Designing a minibinder against a Desulfovibrio redox-active protein

The site on this redox-active protein from Desulfovibrio posed a problem of mixed chemistry. A tryptophan sat on a helix among acidic and basic side chains, while the neighbouring loops interspersed prolines, a methionine and a phenylalanine with more charged groups. A binder had to fit this surface while compensating for the water it displaced from the polar atoms.

Target sequence: MDAHQETDRRIAEMVRACYWDRDINCARTTLYCMSRLFDLPLDPQLDRAAIGLNGAGRMGCQCGLLEGALLFLGIHASFLGKTEKEVCAVCGRYTAAFQKHFGGIDCRVLRPGGFQKSDPPHLCEGLTVEAVRLLHDFVAALR

The starting binder had 64 residues and met the target with two helices and the loop between them.

Starting sequence: MKLSKSEVKELRREVNALLYKRAYNYYKESVYGFTEEEIRALAEKFVEQYGEKYVKYEYYKRTQ

The predicted pose of the binder on its target:
């Protein structure tokens, strides 16, 4: 198994554990996965701050996969020494890449079959694996 | 390692109970105001649709 395939397998295992062993949302899952992949410990308060970033309190709005990514990028790009303007630009570029890859940024757009009030928890597991991989590759290419 | 038939039966019971509780609370806490009857039906549906997936996942974890 090459390094690319091992990364995919590791992401899938982490996402499964976050959703089913720990029962946490997509934004928190994104933060956990990225913290592990880049060996960047994140403050526990960040994890708490991400609790409501699950489509804006489960309203089907901006996807927690994007919200968690923006939180991580803010911290990581700042750690690399980027200015506030540069960090915003990085976040904008990632949002554009996310939108290009998934066709949108809201849960209403991303979910197979559309958004339903009765949608079960963790429906987006497959999308989460894809989104964490996209973010991983974006960060790995970031200077 | 391998689980006995009785151990698998107990594992399935534990997983389904946990999944039911999680789904029940998830729908109860919804801003959309589901009735108690709707919450129970949705939680039962969740366990029916996803229970065996997570039994397999727990079995895998315990036997590797």
């Amino acid at each position: 198994m090459d390094a690319h395939q091992e990364t995919d397998r590791r992401i899938a295992e982490m996402v499964r554990a976050c959703y089913w062993d720990r029962d946490i949302n997509c934004a928190r899952t994104t933060l956990y996965c990225m913290s592990r992949l880049f060996d960047l410990p994140l403050d526990p308060q960040l994890d708490r701050a991400a609790i409501g970033l699950n489509g804006a309190g489960r309203m089907g709005c901006q996807c927690g996969l994007l919200e968690g990514a923006l939180l991580f990028l803010g911290i990581h790009a700042s750690f690399l020494g980027k200015t506030e303007k540069e960090v915003c630009a990085v976040c904008g570029r990632y949002t554009a890449a996310f939108q290009k890859h998934f066709g949108g940024i809201d849960c209403r757009v991303l979910r197979p079959g559309g958004f339903q009030k009765s949608d079960p928890p963790h429906l987006c597991e497959g999308l989460t694996v894809e989104a964490v991989r996209l973010l991983h590759d974006f960060v790995a290419a970031l200077r | 390692m391998k689980l006995s038939k009785s151990e698998v039966k107990e594992l399935r019971r534990e997983v389904n109970a946990l999944l039911y509780k999680r789904a029940y609370n998830y729908y109860k806490e919804s801003v959309y105001g589901f009735t108690e009857e709707e919450i129970r039906a949705l939680a039962e549906k969740f366990v029916e649709q996803y229970g065996e997936k997570y039994v397999k996942y727990e079995y895998y974890k315990r036997t590797q």

All structures and effects described here came from a structural model, so they are plausible predictions that no experiment has checked. Each design made one replacement in the parent sequence, meaning the best one found up to that point.

1. Y57R replaced a tyrosine on the binder's second helix that lay against target R16 and D21 and hydrogen bonded to D21. Predicted affinity was lower, and the tyrosine stayed. The variant could not be placed reliably on the target. Arginine might have paired with D21, but it probably suffered from losing the ring and bringing positive charge near R16.

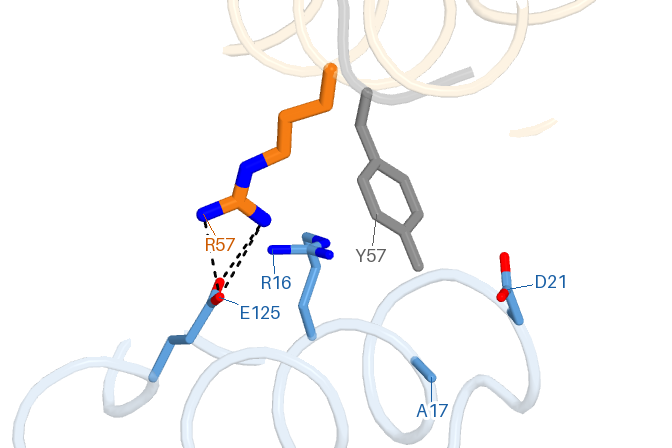
Y57R is shown with the old side chain in gray, the new one in orange, and target R16, A17, D21 and E125 in blue. Dashes in these pictures mark polar contacts in a single prediction; only those that persist from model to model count as bonds in the text.

2. In the binder's loop, V31P replaced a valine that only grazed target M59. This design had higher predicted affinity and became the parent sequence. The proline rested against target R58 and M59, and neighbouring binder Y32 gained both contact with M59 and a hydrogen bond to its backbone. Proline restricts backbone motion, so it may have held the loop in a shape that suited both residues.

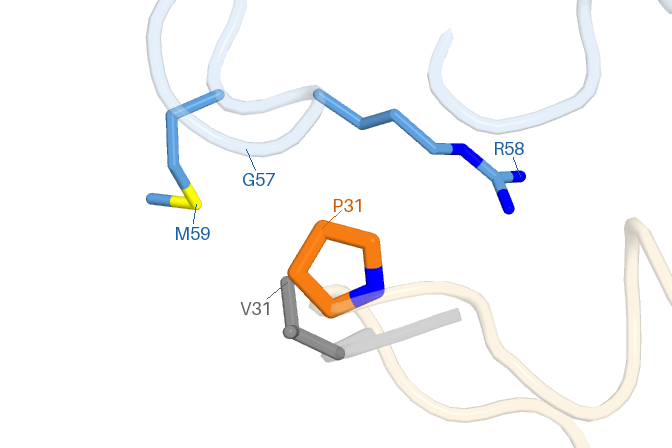
V31P is shown beside target G57, R58 and M59.

3. Y32L put leucine in place of that loop tyrosine, which touched target M59, F115 and K117 and bonded to the M59 backbone. Predicted affinity fell, and the replacement was dropped. Leucine reached the same residues but lacked the hydroxyl for the hydrogen bond, a likely cause of the decline. Elsewhere, the backbone of binder G33 gained a bond to target K117, while binder R22 lost its bond to the backbone of target D21.

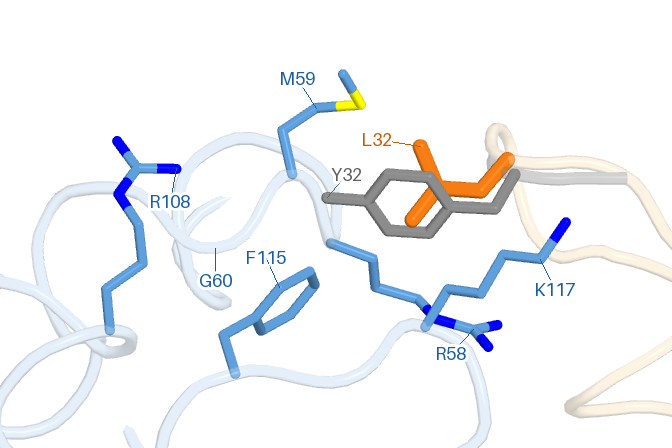
Y32L is shown among target residues including M59, F115 and K117.

4. P31E exchanged the newly installed proline, which leaned on target R58 and M59, for glutamate. The result was lower predicted affinity, so proline was retained. Despite the nearby arginine, glutamate found no lasting partner, and binder Y32 lost its bond to the M59 backbone. This supported the idea that proline helped to position its neighbour.

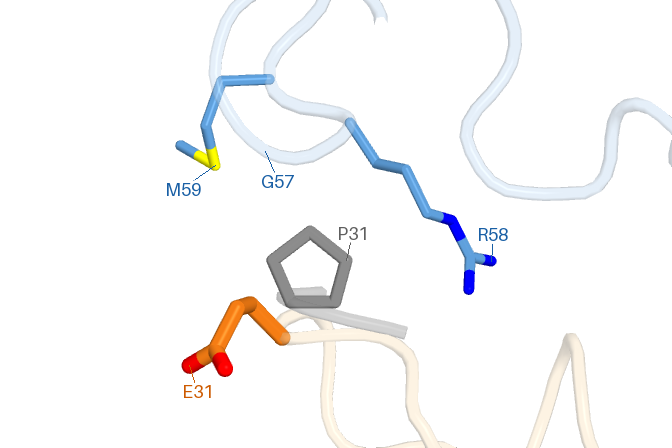
P31E is shown next to target G57, R58 and M59.

5. On the second helix, F46I replaced a phenylalanine that spanned target W20, P120 and P121. Predicted affinity was far lower, and the parent sequence stood. Isoleucine reached only P120, and the bond from binder R22 to the target D21 backbone disappeared. The shorter, branched side chain apparently could not bridge the target's helix and loop as the broad ring had.

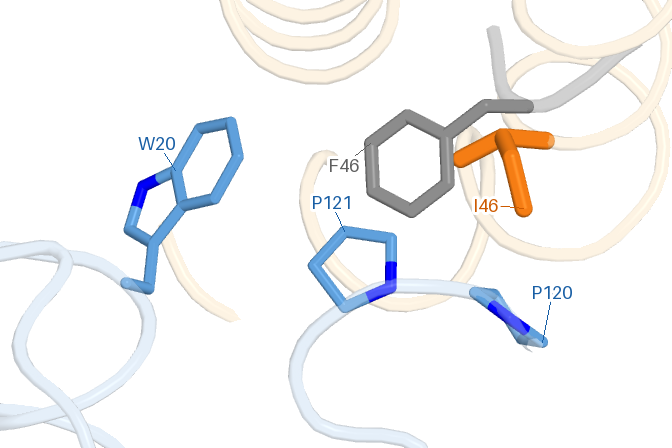
F46I is shown with target W20, P120 and P121.

6. Y32R introduced arginine where the binder's tyrosine bonded to the target M59 backbone and lay against M59, F115 and K117. A large drop in predicted affinity ruled it out. No dependable bound arrangement emerged, so any explanation was tentative, but a positive charge near target K117 would be a poor substitute for an aromatic ring.

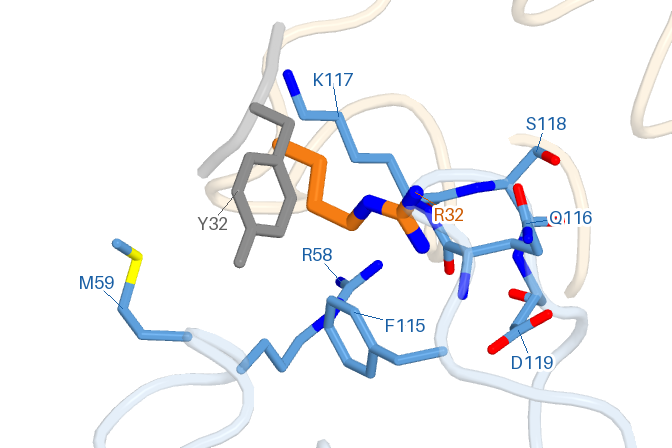
Y32R is laid onto the parent's pose, beside target residues including R58, M59, F115 and K117.

7. Y54M changed a second-helix tyrosine that both touched and hydrogen bonded to target W20. Predicted affinity was much higher, and M54 joined P31 in the parent sequence. Methionine kept the contact with W20 and gave up the hydrogen bond, so the contacts alone did not explain the gain. Its flexible, nonpolar chain may have fitted the tryptophan more comfortably.

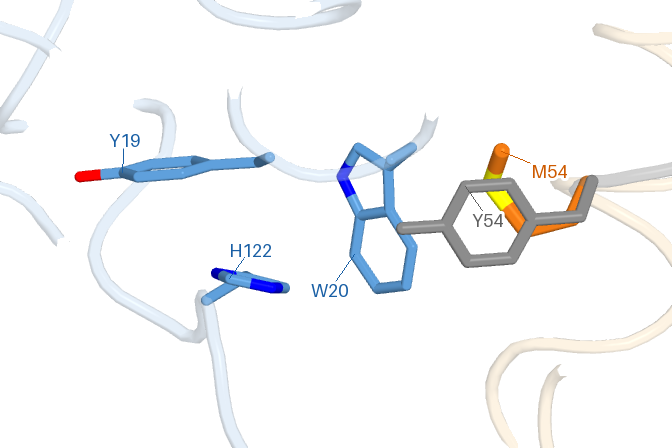
Y54M is shown near target Y19, W20 and H122.

8. L42Y enlarged a second-helix leucine that rested on target S118. Predicted affinity was essentially unchanged, and leucine stayed. Tyrosine touched the same serine, while binder F34 lost its own contact with it. The larger ring seemed to rearrange the local packing without adding anything useful.

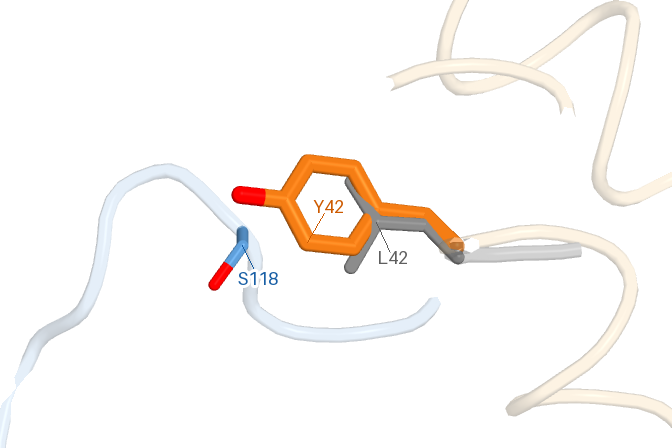
L42Y is shown alongside target S118.

9. On the first helix, Y26F removed the hydroxyl from a tyrosine that lay against target R58, P120 and P121 and bonded to R58 through its own backbone. The design was about level with the parent sequence in predicted affinity and was not adopted. Phenylalanine preserved all these interactions, suggesting that the hydroxyl contributed little.

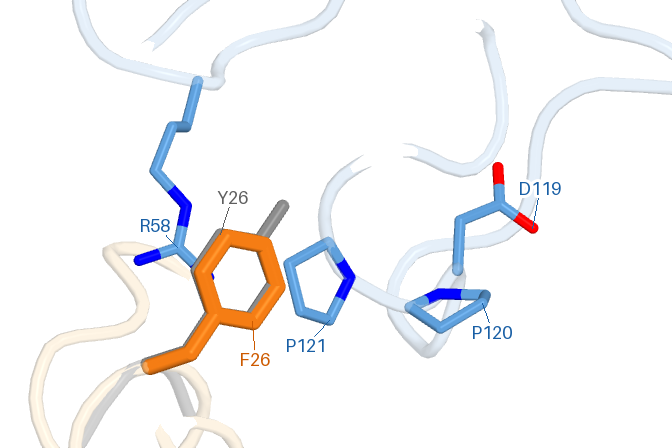
Y26F is shown with target R58, D119, P120 and P121.

10. L19Y replaced a first-helix leucine in contact with target W20. Predicted affinity hardly moved, so the parent sequence was kept. The tyrosine maintained that contact and added a hydrogen bond to the W20 backbone, but the salt bridge between binder K53 and target E125 was lost. The two changes may have offset each other, or neither may have mattered much.

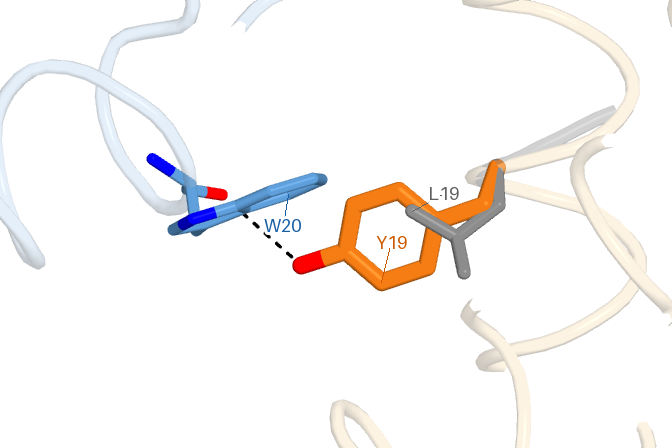
L19Y is shown beside target W20.

11. L19E put a carboxylate in place of the same leucine against target W20. Predicted affinity came out lower, and leucine remained. Glutamate only brushed the tryptophan. Binder R22 gained contact with W20 and traded its bond to the backbone of target D21 for one to that of target Y19. The likely cost was the loss of nonpolar cover on W20, which both leucine and tyrosine had supplied.

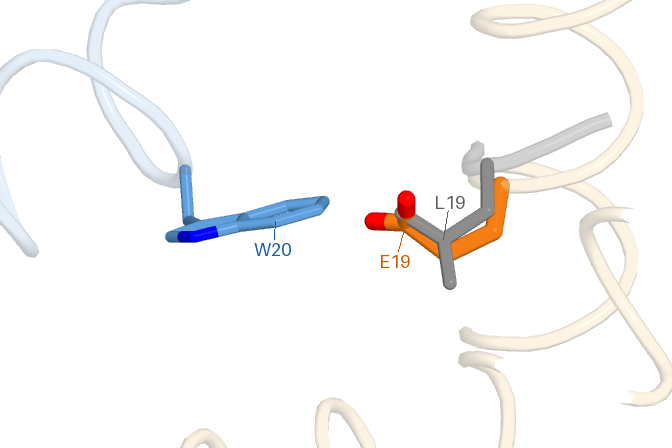
L19E is shown next to target W20.

12. Y27F took the hydroxyl from a first-helix tyrosine that touched target S118 and hydrogen bonded to its backbone. There was no appreciable change in predicted affinity, and tyrosine was kept. Phenylalanine lost the bond but contacted both S118 and target D119. That bond may have been worth little more than the bonds to water it replaced.

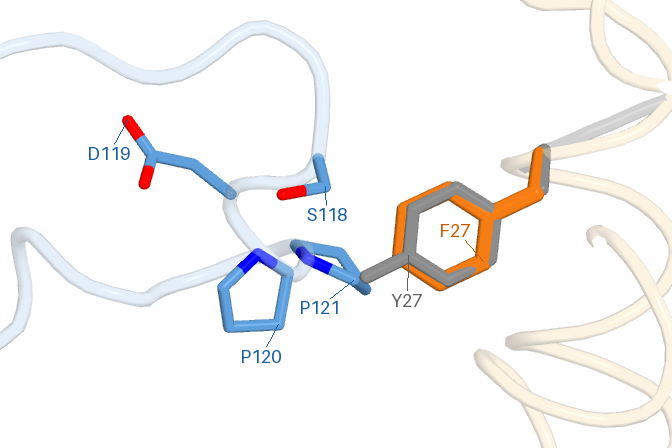
Y27F is shown along target S118, D119, P120 and P121.

13. Y26Q substituted glutamine for the binder ring that lay against target R58, P120 and P121. Predicted affinity dropped sharply, and the design was set aside. Its position on the target was too uncertain for contacts to be assigned. Because phenylalanine had been tolerated here, the aromatic face was probably what mattered, as flat rings sit well against proline and arginine.

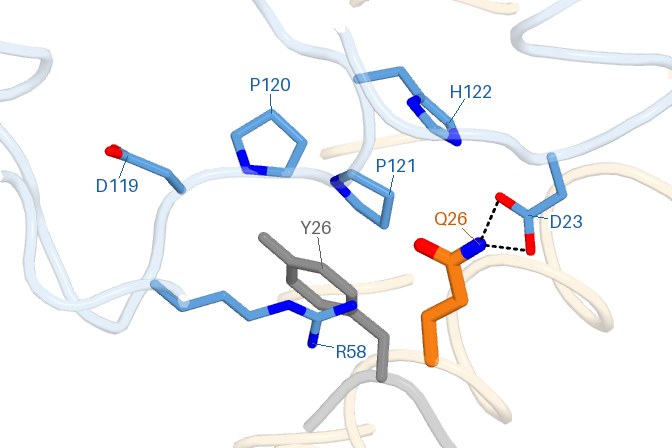
Y26Q is shown among target residues including R58, P120 and P121.

14. K53M replaced a second-helix lysine that formed a salt bridge with target E125 but also sat near the positive charge of target R16. Predicted affinity rose, and this design became the parent sequence. Methionine settled against target W20, which binder Y57 now touched as well. Better packing around the tryptophan and relief of repulsion probably outweighed the lost salt bridge.

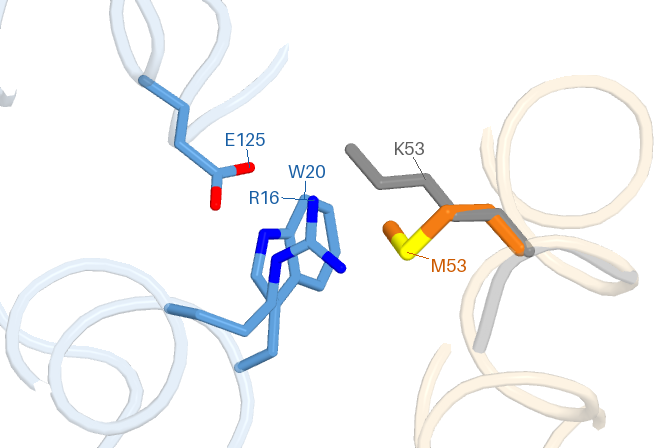
K53M is shown with target R16, W20 and E125.

15. Y32T altered the loop tyrosine, which in this parent hydrogen bonded to target R108 as well as the M59 backbone and still lay against M59, F115 and K117. The design had much lower predicted affinity and was discarded. Threonine retained only the K117 contact, presumably because its hydroxyl and nonpolar surface sat too close to the backbone to reach the other partners.

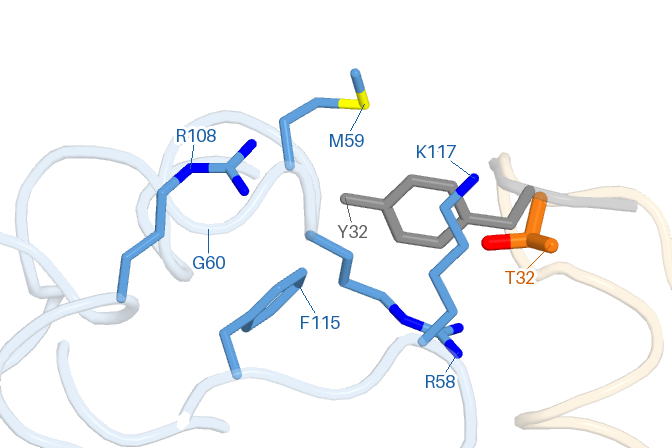
Y32T is shown with target residues including M59, R108, F115 and K117.

16. Y32S placed serine at the same position, where tyrosine engaged target M59, R108, F115 and K117. Predicted affinity was far below that of the parent sequence, which was retained. Serine touched only K117 and formed neither hydrogen bond. A hydroxyl seemed to be of little use without the ring that carried it outward.

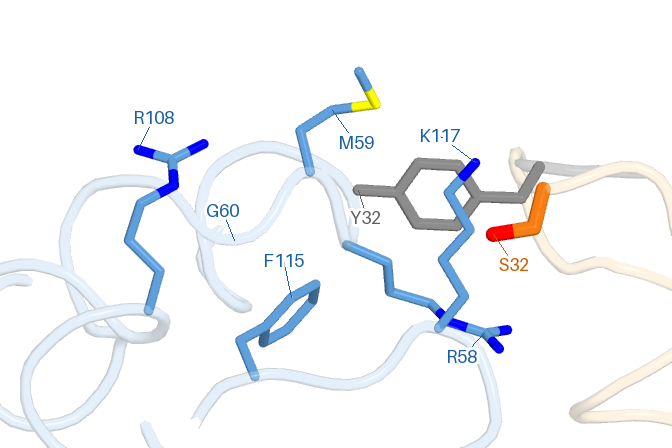
Y32S is shown near target residues including M59, R108, F115 and K117.

17. Y32N brought an amide to the tyrosine's place among target M59, R108, F115 and K117. The loss in predicted affinity was large, and tyrosine stayed. Asparagine also contacted K117 alone. Leucine had preserved the packing at a smaller cost, albeit in an earlier parent, which suggested that both bulk and hydrogen bonding counted here.

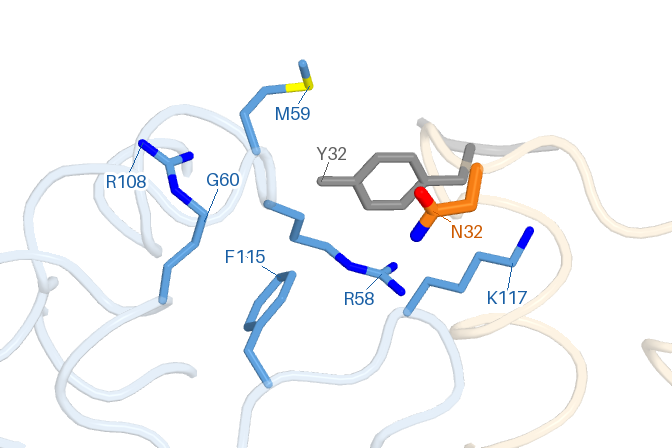
Y32N is shown beside target residues including M59, R108, F115 and K117.

18. E10Q neutralised a first-helix glutamate that had no persistent contact with the target. Predicted affinity remained about the same, and the replacement was not carried forward. Glutamine likewise found no partner, as might be expected for a position away from the interface.

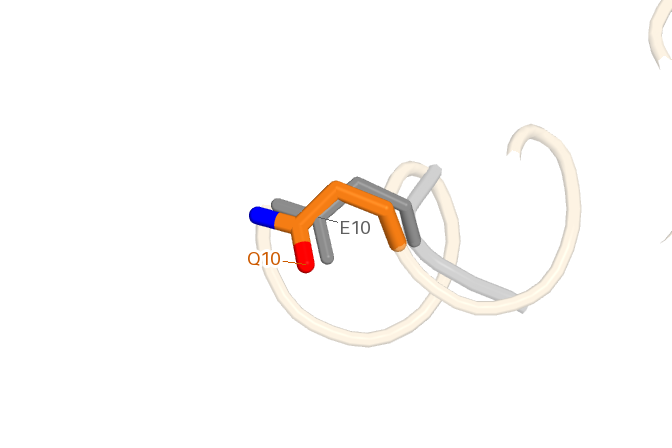
E10Q is shown with no target residue close enough to be drawn.

The best sequence overall was that of design 14, which combined V31P, Y54M and K53M. Its predicted affinity was far higher than that of the starting binder, and its interface was modelled with confidence.

Final sequence: MKLSKSEVKELRREVNALLYKRAYNYYKESPYGFTEEEIRALAEKFVEQYGEMMVKYEYYKRTQ

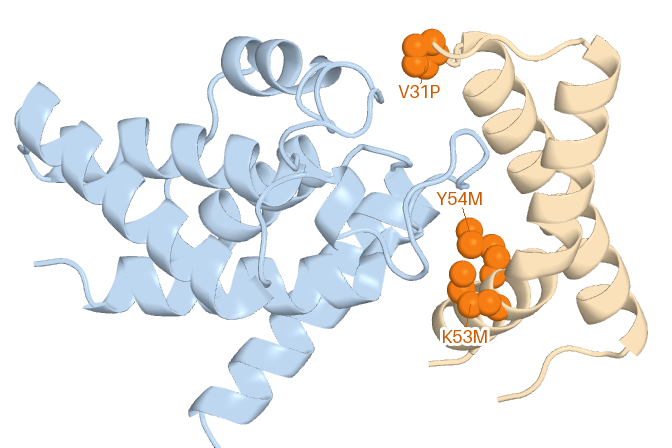
The whole final complex is shown with the target in pale blue, the binder in pale orange, and the side chains introduced by V31P, K53M and Y54M as orange spheres.

Taken together, the predictions favored a binder that surrounded target W20 with nonpolar side chains. Methionine suited binder positions 53 and 54, leucine or tyrosine served at 19, and phenylalanine at 46 bridged to target P120 and P121. Binder Y50 also touched this patch but was never varied. At its polar edge, binder Y57 combined packing with a hydrogen bond to target D21. Binder R22 and K61 formed salt bridges to target D23 and D21 respectively, though their importance went untested.

Against the target's loops, the predictions favored an aromatic ring at binder position 26, proline at 31 and tyrosine at 32, where every alternative tried lowered predicted affinity. The hydroxyls of binder Y26 and Y27 appeared dispensable, and extra bulk at 42 brought no benefit. The changes to avoid were isoleucine at 46, glutamine at 26, small polar side chains at 32, arginine at 32 or 57, and glutamate at 19 or 31. Although the site was rich in charges, it generally rewarded close packing more than the offer of another charged partner.